Fitting a minibinder to an actinomycete GAF domain-containing protein

The site on this GAF domain-containing protein from Actinomycetes is mostly helical, and it mixes hydrophobic side chains with charged and amide groups. A binder has to cover the oily surface while leaving the polar groups with water or a suitable partner. The starting point is a helical minibinder of 66 residues.

Target sequence: KTNLARFTGTMQGQRDIRSVAELITDGLTPLVGAQYGAFYLAEEGPQGTVLARISAYGGQGGTAAETAAEEGGRDGGRDGGGPARVRLGESLVGQAARSRRTVTVDDLPPDYATIGSGAGATHARSVLILPIALEEWLLGVMEFASVHPFSAVHRDLLEQFAEACGVNIGTLLANARTD

Starting binder: MKELKKLFKELKKKLKKYGGDYLIILMYTVIYGEDAALEKYKGTKKEKIAKDAAKFFRKLKKILEQ

Computed backbone of the complex, before any changes:
């Protein structure tokens, strides 16, 4: 029926933010030694903010298959791990979004890795999840997963990048609006 | 890291100056390398931005190689 997100943004604006998200995951994921990277865009809906995965690099699907937690993993990304749409407070991604603070989990136990790590699989041992905001406006979340802990340099790089790019992402989103 | 913080202060200035073009061109440079990025933007209005992004990426690589 009504696709409000489609009508609130121009087709050019939607391609621009999706293209930027793909560049971010394609570039930053290998740069910091991660095997999975994802970009979630914050979308406002009638029931609040939802984080939609609009880009992903890498992916595992299925290794948490005993829980059978896969839900429409192909709708929101290239190689989706974990749920493609996340509400604030749900999983580590939603927690980072709600708190507006970086979430790091290192040395994940096997059971813990099945509860919504960035890869959605038991292969990842570490996740690093960074909100992207402009002042009070939550714009999105970046998520990176690796079989190794993230170094202090890689964490600092990603935090500095997330802070530096908020204005530009906010500008892309504003240009995409019809209002 | 002090070196990384200085580099990202520089990045913030460039992002303010050139806007989203800097971000796009920088990420292209990270993915495909500076030679490809400089060739892509050669002779265009964005060539200066691509040269700045290449310099930034070279500095970043040096920090990461430590």
């Amino acid at each position: 029926k009504t696709n409000l997100a489609r009508f609130t943004g121009t087709m050019q604006g939607q391609r621009d933010i999706r293209s930027v998200a793909e560049l971010i995951t394609d570039g930053l994921t290998p740069l910091v030694g991660a095997q999975y990277g994802a970009f979630y865009l914050a979308e406002e809906g009638p029931q609040g903010t939802v984080l939609a995965r609009i880009s992903a690099y890498g992916g595992q699907g299925g290794t948490a298959a005993e829980t059978a937690a896969e839900e429409g993993g192909r709708d929101g990304g290239r190689d989706g791990g974990g749920p493609a749409r996340v509400r604030l407070g749900e999983s580590l991604v939603g927690q980072a979004a709600r708190s507006r603070r970086t979430v790091t989990v290192d040395d994940l136990p096997p059971d813990y890795a099945t509860i919504g790590s960035g890869a959605g699989a038991t292969h990842a041992r570490s996740v690093l999840i960074l909100p992207i905001a402009l002042e009070e406006w939550l714009l999105g979340v970046m998520e990176f997963a690796s079989v190794h802990p993230f170094s202090a340099v890689h964490r600092d790089l990603l935090e500095q990048f997330a802070e530096a790019c908020g204005v530009n992402i906010g500008t892309l989103l504003a240009n995409a609006r019809t209002d | 890291m002090k070196e990384l913080k200085k580099l990202f202060k520089e990045l913030k200035k460039k992002l303010k100056k050139y806007g989203g073009d800097y971000l796009i061109i920088l990420m292209y440079t990270v993915i495909y390398g500076e030679d490809a990025a400089l060739e892509k933007y050669k002779g265009t209005k964005k060539e200066k931005i691509a040269k700045d992004a290449a310099k930034f990426f070279r500095k970043l690589k040096k920090i990461l190689e430590q």

Every structure and every effect of a swap described here comes from computer prediction, and none is measured. Each variant is made from the template, meaning the best design so far. Swaps are always in the binder, and target residues are labelled as such.

Variant 1 is I24E+M27F+I31G, all in helix 2. In the template, I24 touches target V20 and L23, M27 lies against target L23, G27, L28 and F161, and I31 covers target L23, D26 and G27. Computed binding goes down sharply, and the starting design stays as template. The variant cannot be placed reliably on the target. A charge beside hydrophobic residues, a bulky ring and a helix-loosening glycine could each do harm, and their effects cannot be separated.

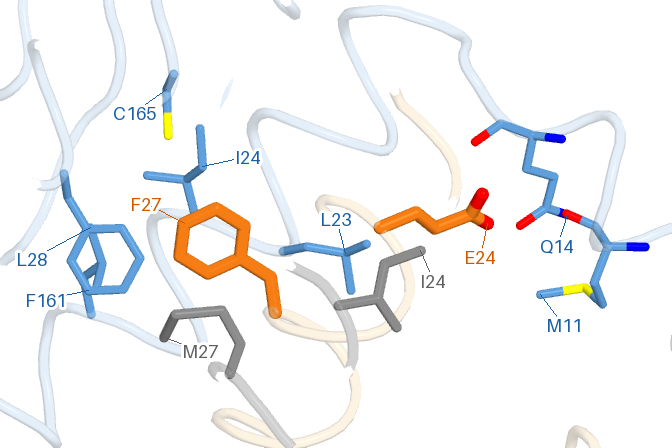
The M27F and I24E swaps beside target M11, Q14, L23, I24, L28, F161 and C165, with old side chains gray, new ones orange and target residues blue. These views use one predicted model apiece and draw its polar contacts as dashes; the text follows the consensus of the predictions, so the two can differ.

Variant 2 is K12F+L15V, in helix 1. K12 forms a salt bridge with target E163 and touches target A164, while L15 rests on target A164 and N168. The predicted loss is large, and both swaps are dropped. No dependable model of the complex emerges. Phenylalanine cannot pair with a glutamate's charge, and valine is shorter than leucine and less suited to a helix, so either may be responsible.

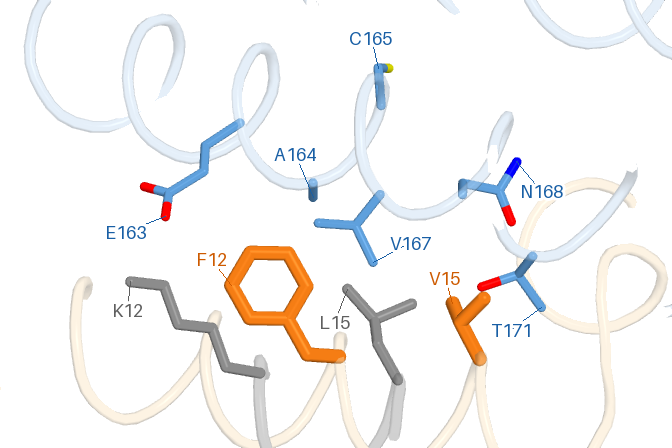
K12F and L15V beside target E163, A164, C165, V167, N168 and T171.

Variant 3 is L15F+M27L+K46Y. L15 meets target A164 and N168, M27 meets target L23, G27, L28 and F161, and K46 in helix 4 has no consistent partner. Predicted binding is stronger, and this becomes the template. F15 adds target C165, while L27 settles against target L23, I24 and F161. Y46 reaches target M11, as do binder I25 and Y41. The gain may come from covering that methionine or from leucine's fit among the hydrophobic residues, but no swap is tested alone.

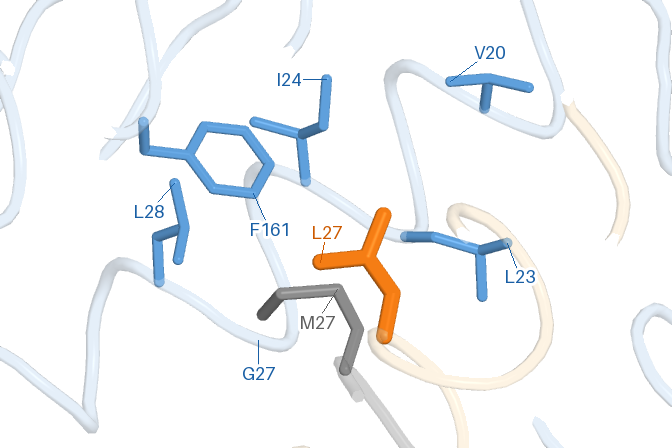
M27L among target V20, L23, I24, G27, L28 and F161.

Variant 4 is F8L+G20D+Y46E. F8 in helix 1 lies on target Q160 and F161, G20 in helix 2 grazes target N168, and Y46 covers target M11. Computed binding goes down steeply, so the template holds. L8 touches target L157 and Q160 but misses target F161, and binder L4 loses target L157. Binder D20 and the backbone of G19 hydrogen-bond to target N168, D20 also meets target L172, and E46 stays on target M11. The added polar contacts apparently cannot offset thinner hydrophobic packing and the cost of partly burying acids.

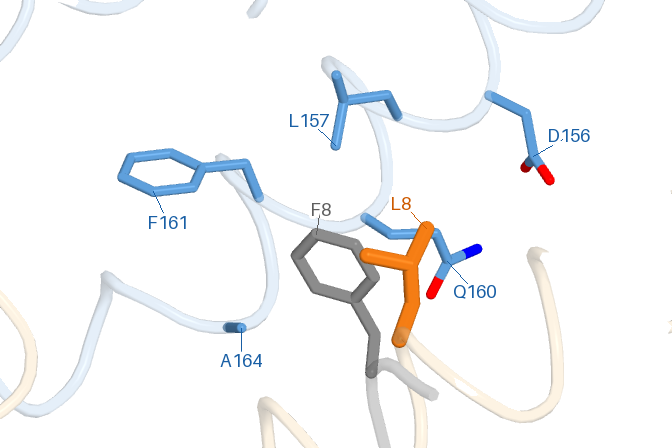
F8L beside target D156, L157, Q160, F161 and A164.

Variant 5 is F8M+F15L. The ring at position 8 contacts target Q160 and F161, and the ring at 15 contacts target A164, C165 and N168. The result is a predicted gain, and both swaps carry forward. M8 spans target L157, Q160 and F161, while the restored L15 keeps target A164 and N168. Flexible methionine plausibly follows this surface better than a rigid ring, though the return to leucine may also help.

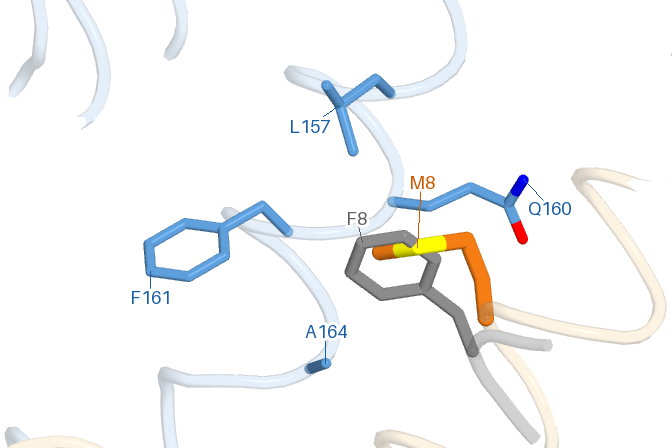
F8M beside target L157, Q160, F161 and A164.

Variant 6 is M1V+M8Q+L27I. The N-terminal M1 sits on target A152, V153 and D156, M8 on target L157, Q160 and F161, and L27 on target L23, I24 and F161. Predicted binding is much weaker, and the template is kept. The binder's position is too uncertain to read contacts. Glutamine brings a polar amide to a largely oily spot, while valine and isoleucine branch near the backbone, and any of these might spoil the fit.

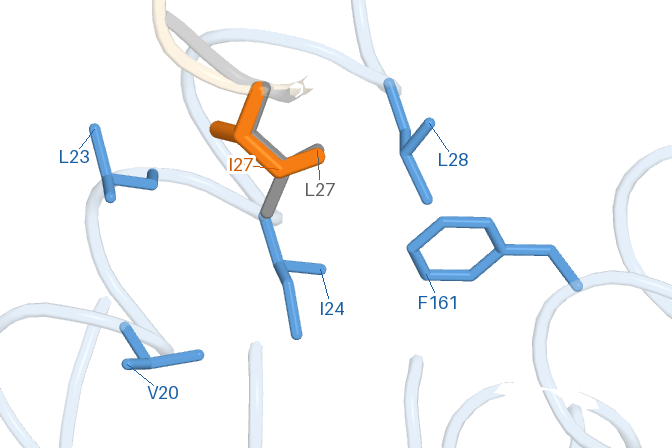
L27I, overlaid on the template's pose, with target V20, L23, I24, L28 and F161.

Variant 7 is K12R+F57D. K12 pairs with target E163 and leans on target A164, while F57 in helix 4 only brushes target L31. A large predicted loss follows, and neither swap is kept. R12 retains the salt bridge without the contact to target A164, D57 has no regular partner, and M1 loses target V153. These small shifts hardly explain the outcome. One possibility is that F57 supports the binder's own core, where aspartate would be costly.

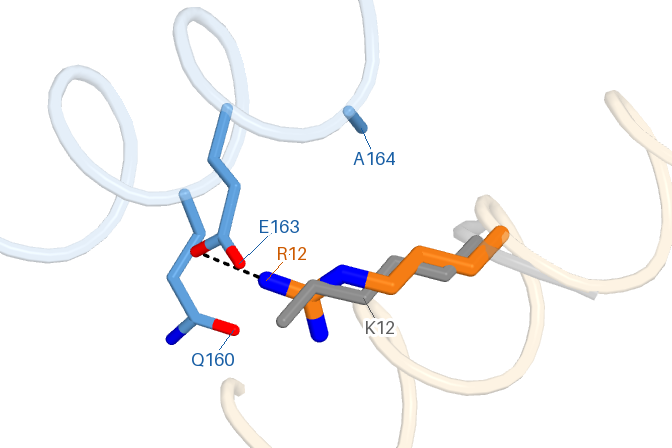
K12R beside target Q160, E163 and A164.

Variant 8 is L11Y+D21E+L27M. L11 in helix 1 touches target A164, D21 in helix 2 makes no lasting contact, and L27 meets target L23, I24 and F161. Computed binding goes down by a wide margin, leaving the template unchanged. Y11 adds target F161, M27 adds target L28, and E21 skims target M11 and R15. The contacts do not account for the loss, although tyrosine may be too bulky or polar for position 11.

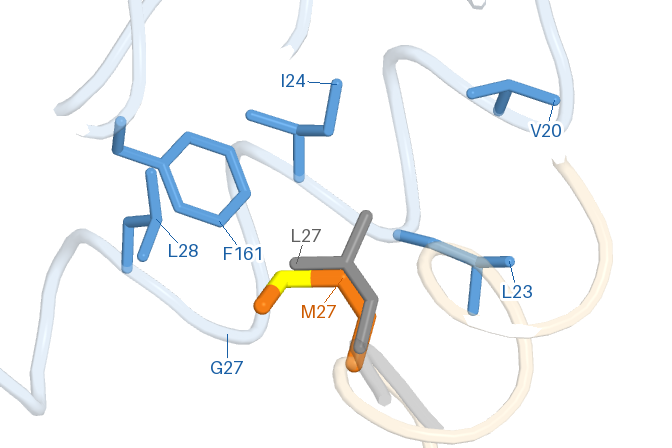
L27M among target V20, L23, I24, G27, L28 and F161.

Variant 9 is L15I+I24G. L15 lies against target A164 and N168, and binder I24 against target V20 and L23. Predicted binding is far weaker, and the swaps are discarded. The prediction yields no trustworthy arrangement of the two chains. Glycine removes a hydrophobic side chain and may destabilize helix 2, which seems the likelier cause, but the altered branching at 15 could matter too.

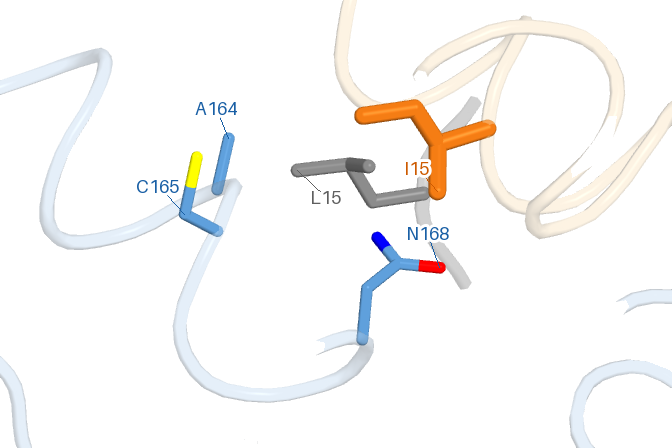
L15I beside target A164, C165 and N168.

Variant 10 is L4E+L27A. L4 in helix 1 contacts target V153, D156 and L157, and L27 contacts target L23, I24 and F161. This gives a large predicted loss, and the template stands. With no reliable complex to inspect, the reasons are chemical guesses: glutamate may be repelled by target D156, and alanine probably leaves a gap beside target F161.

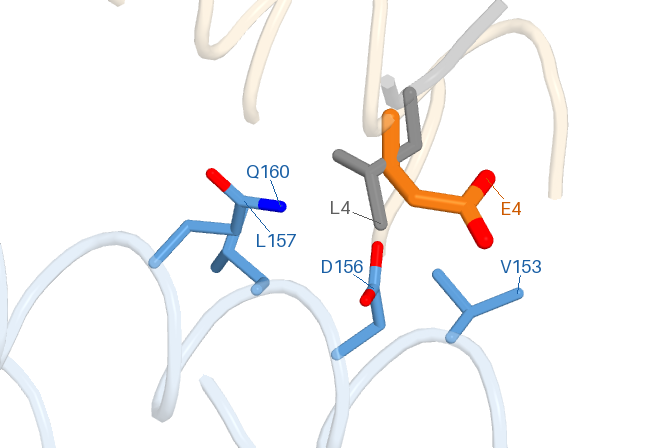
L4E beside target V153, D156, L157 and Q160.

Variant 11 is I24Q+L60K. Binder I24 covers target V20 and L23, and L60 in helix 4 covers target L157. Computed binding goes down heavily, so neither swap carries forward. Where the binder sits is left unresolved. Both swaps put groups that prefer water opposite hydrocarbon side chains, a likely penalty at either position.

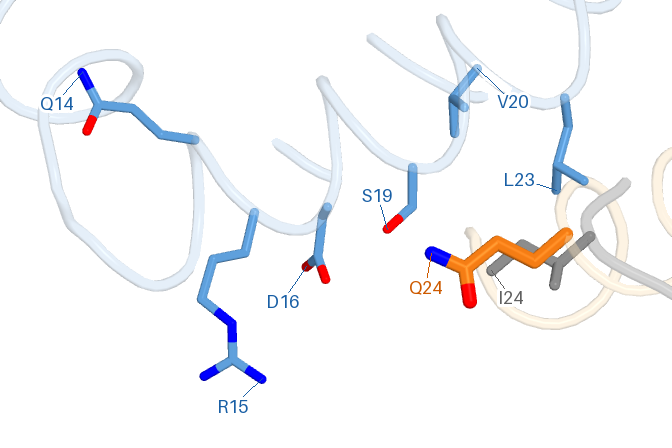
I24Q beside target Q14, R15, D16, S19, V20 and L23.

Variant 12 is G20I+Y41R. G20 makes only glancing contact with target N168, and Y41 in helix 3 has no stable contact in this template. Computed binding goes up, making this the new template. I20 reaches target R15, V20 and N168, while R41 lies along target M11 and hydrogen-bonds to target Q14. Binder D21 and I24 also gain target M11, though binder L23 loses target C165. Filling the space at 20 and enclosing the methionine more fully are both plausible sources of the gain.

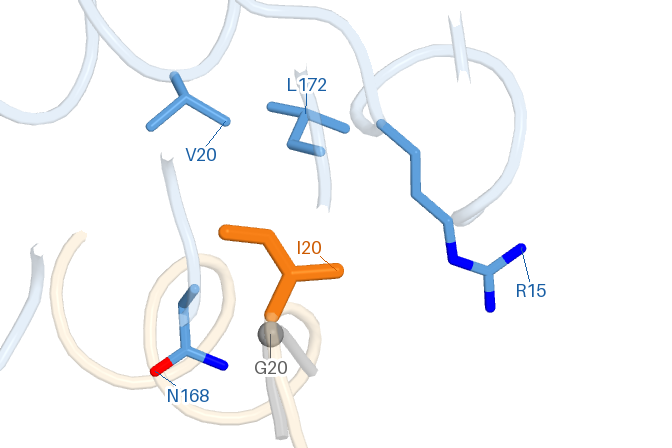
G20I beside target R15, V20, N168 and L172.

Variant 13 is M8Y+K12A. M8 touches target L157, Q160 and F161, and K12 has its salt bridge to target E163 and its contact with target A164. Predicted binding is weaker, and the template is retained. Y8 meets target D156, L157 and Q160 and hydrogen-bonds to the backbone of target L157, but misses target F161. A12 scarcely reaches target A164, and L4 loses target L157. The packing changes echo variant 4, although the missing salt bridge could equally explain the loss.

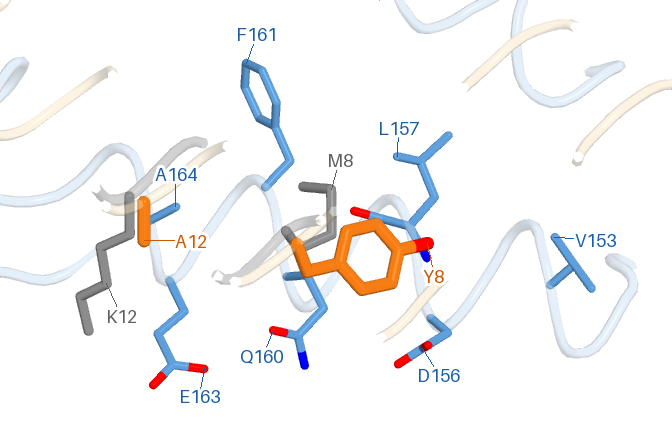
M8Y and K12A beside target V153, D156, L157, Q160, F161, E163 and A164.

Variant 14 is K5Y+I31P. K5 in helix 1 lightly touches target D156 and Q160, while I31 rests on target L23, D26 and G27. The outcome is a predicted loss, and the swaps are set aside. Y5 only grazes target Q160, and P31 keeps just target G27. Binder Y28 picks up target L23 as binder I24 loses it, and I20 loses target R15 and V20. Proline lacks the backbone NH that a helix uses for hydrogen bonding, so it may distort the end of helix 2.

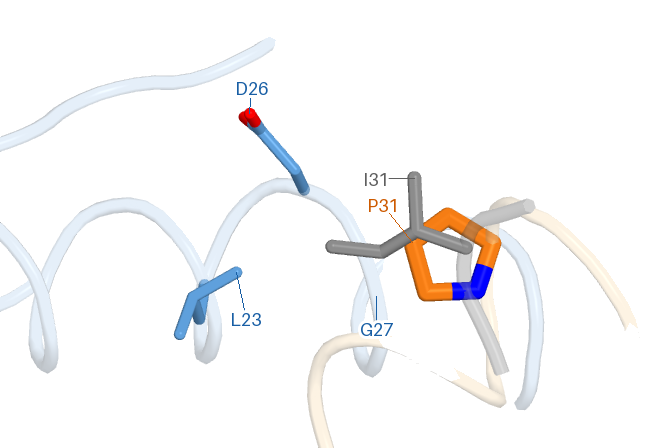
I31P beside target L23, D26 and G27.

Variant 15 is M1I+V30I. M1 lies across target A152, V153 and D156, and V30 in helix 2 touches target G27 and L31. Computed binding goes down, and the template stays. I1 has no persistent contact, while I30 keeps the same partners as valine. The loss probably reflects the release of the N-terminus, where methionine's longer chain gives more reach, though crowding at 30 is not excluded.

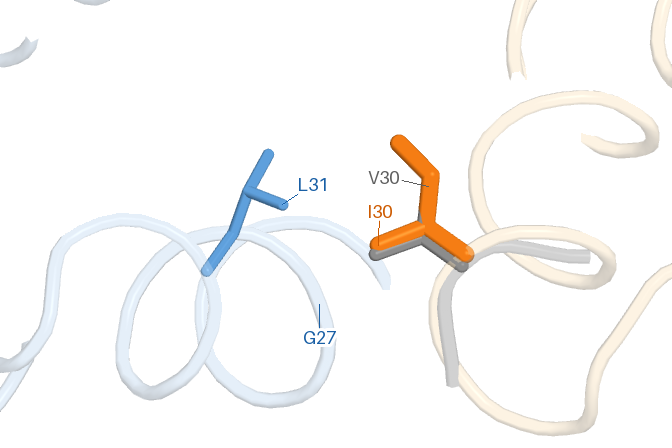
V30I beside target G27 and L31.

Variant 16 is L4R+K12R. L4 sits against target D156 and L157, and K12 pairs with target E163 while touching target A164. Predicted binding is much weaker, so both swaps are dropped. R4 touches target V153 and forms a salt bridge with target D156, and R12 keeps its bridge and hydrogen-bonds to target Q160. L11 gains target F161, and the I20 backbone bonds to target N168. However, position 4 leaves target L157, M8 leaves target F161, and I20 leaves target R15. Exposed polar pairs compete with water and seem a poor trade for that packing.

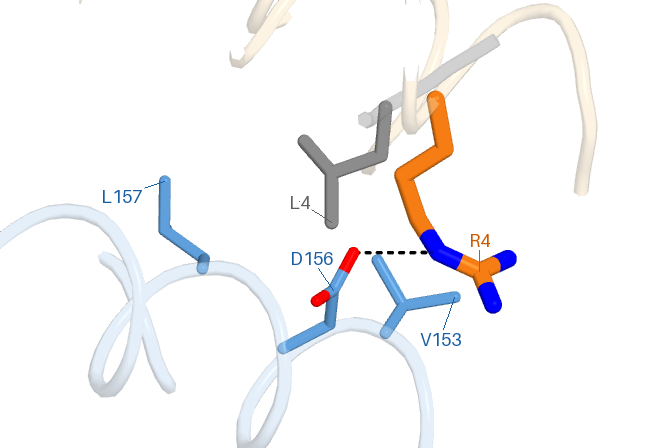
L4R beside target V153, D156 and L157.

Variant 17 is I24A+L27F+Y46Q. Binder I24 now contacts target M11, Q14, R15, V20 and L23, and L27 contacts target L23, I24, L28 and F161. Y46 covers target M11 and hydrogen-bonds to target R15. There is a predicted loss, and the template is unchanged. F27 adds target G27, but A24 only brushes target L23 and Q46 has no steady partner. Binder D21 and I25 lose target M11, and L11 loses target A164. Uncovering the methionine is a likely cost that the larger ring does not repay.

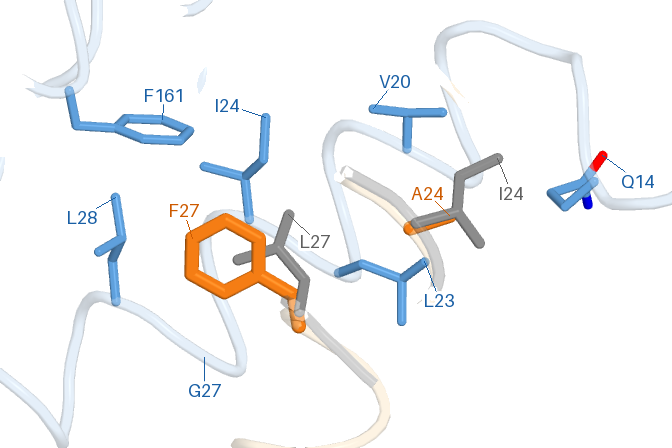
L27F and I24A among target Q14, V20, L23, I24, G27, L28 and F161.

Variant 18 is I31L+R41E. I31 touches target L23, D26 and G27, and R41 lies on target M11 with a hydrogen bond to target Q14. Computed binding is about level, and the template is kept. L31 retains target D26 and G27, and E41 skims target M11. Binder K40 now bonds to target Q14 and binder L23 regains target C165, while I20 loses target R15 and V20 and binder I24 loses target L23. Either the new contacts compensate or the lost ones contribute little.

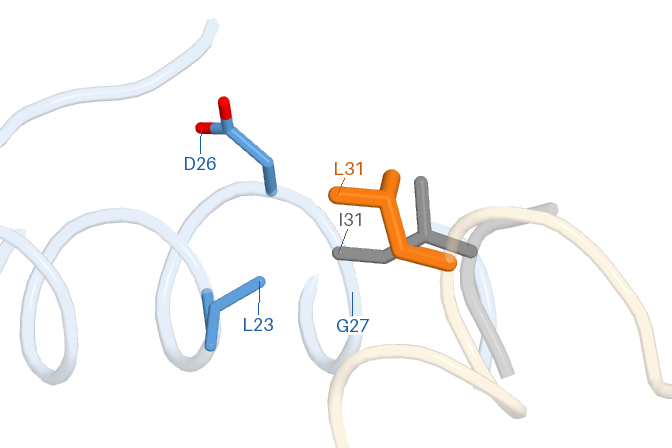
I31L beside target L23, D26 and G27.

The best design overall is variant 12, which differs from the start by F8M+G20I+M27L+Y41R+K46Y. Its predicted binding is far stronger than that of the starting design, and its interface is modelled with confidence.

Final binder: MKELKKLMKELKKKLKKYGIDYLIILLYTVIYGEDAALEKRKGTKYEKIAKDAAKFFRKLKKILEQ

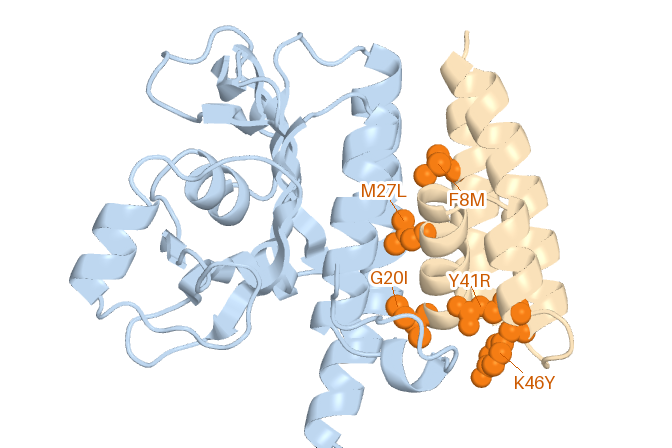
The final complex, with the target pale blue, the binder pale orange and side chains that differ from the start as orange spheres.

The predictions favor broad hydrophobic coverage of this target with polar contacts at the margins, although grouped swaps make each individual preference an inference. In helix 1, that means methionine at 1 for target V153, leucine at 4 for target L157, and methionine at 8 to span target L157 and F161. Leucines at 11 and 15 cover target A164, and lysine at 12 touches that alanine while pairing with target E163. Binder L60 and L64 complete the cover of target L157.

In helix 2, the favored side chains are aliphatic: isoleucine at 20 near target N168, isoleucine at 24 over target V20, leucine at 27 against target I24 and F161, and valine at 30 with isoleucine or leucine at 31 over target G27. Tyrosine at 46 joins binder D21, I24 and I25 around target M11, while arginine at 41 appears replaceable.

The predictions disfavor variants that shrink the side chains at 24 or 27, put polar or charged groups at 4, 8, 24, 57 or 60, or introduce glycine or proline into helix 2. They also favor keeping the packing on target L157 and F161 over exchanging it for extra hydrogen bonds or salt bridges.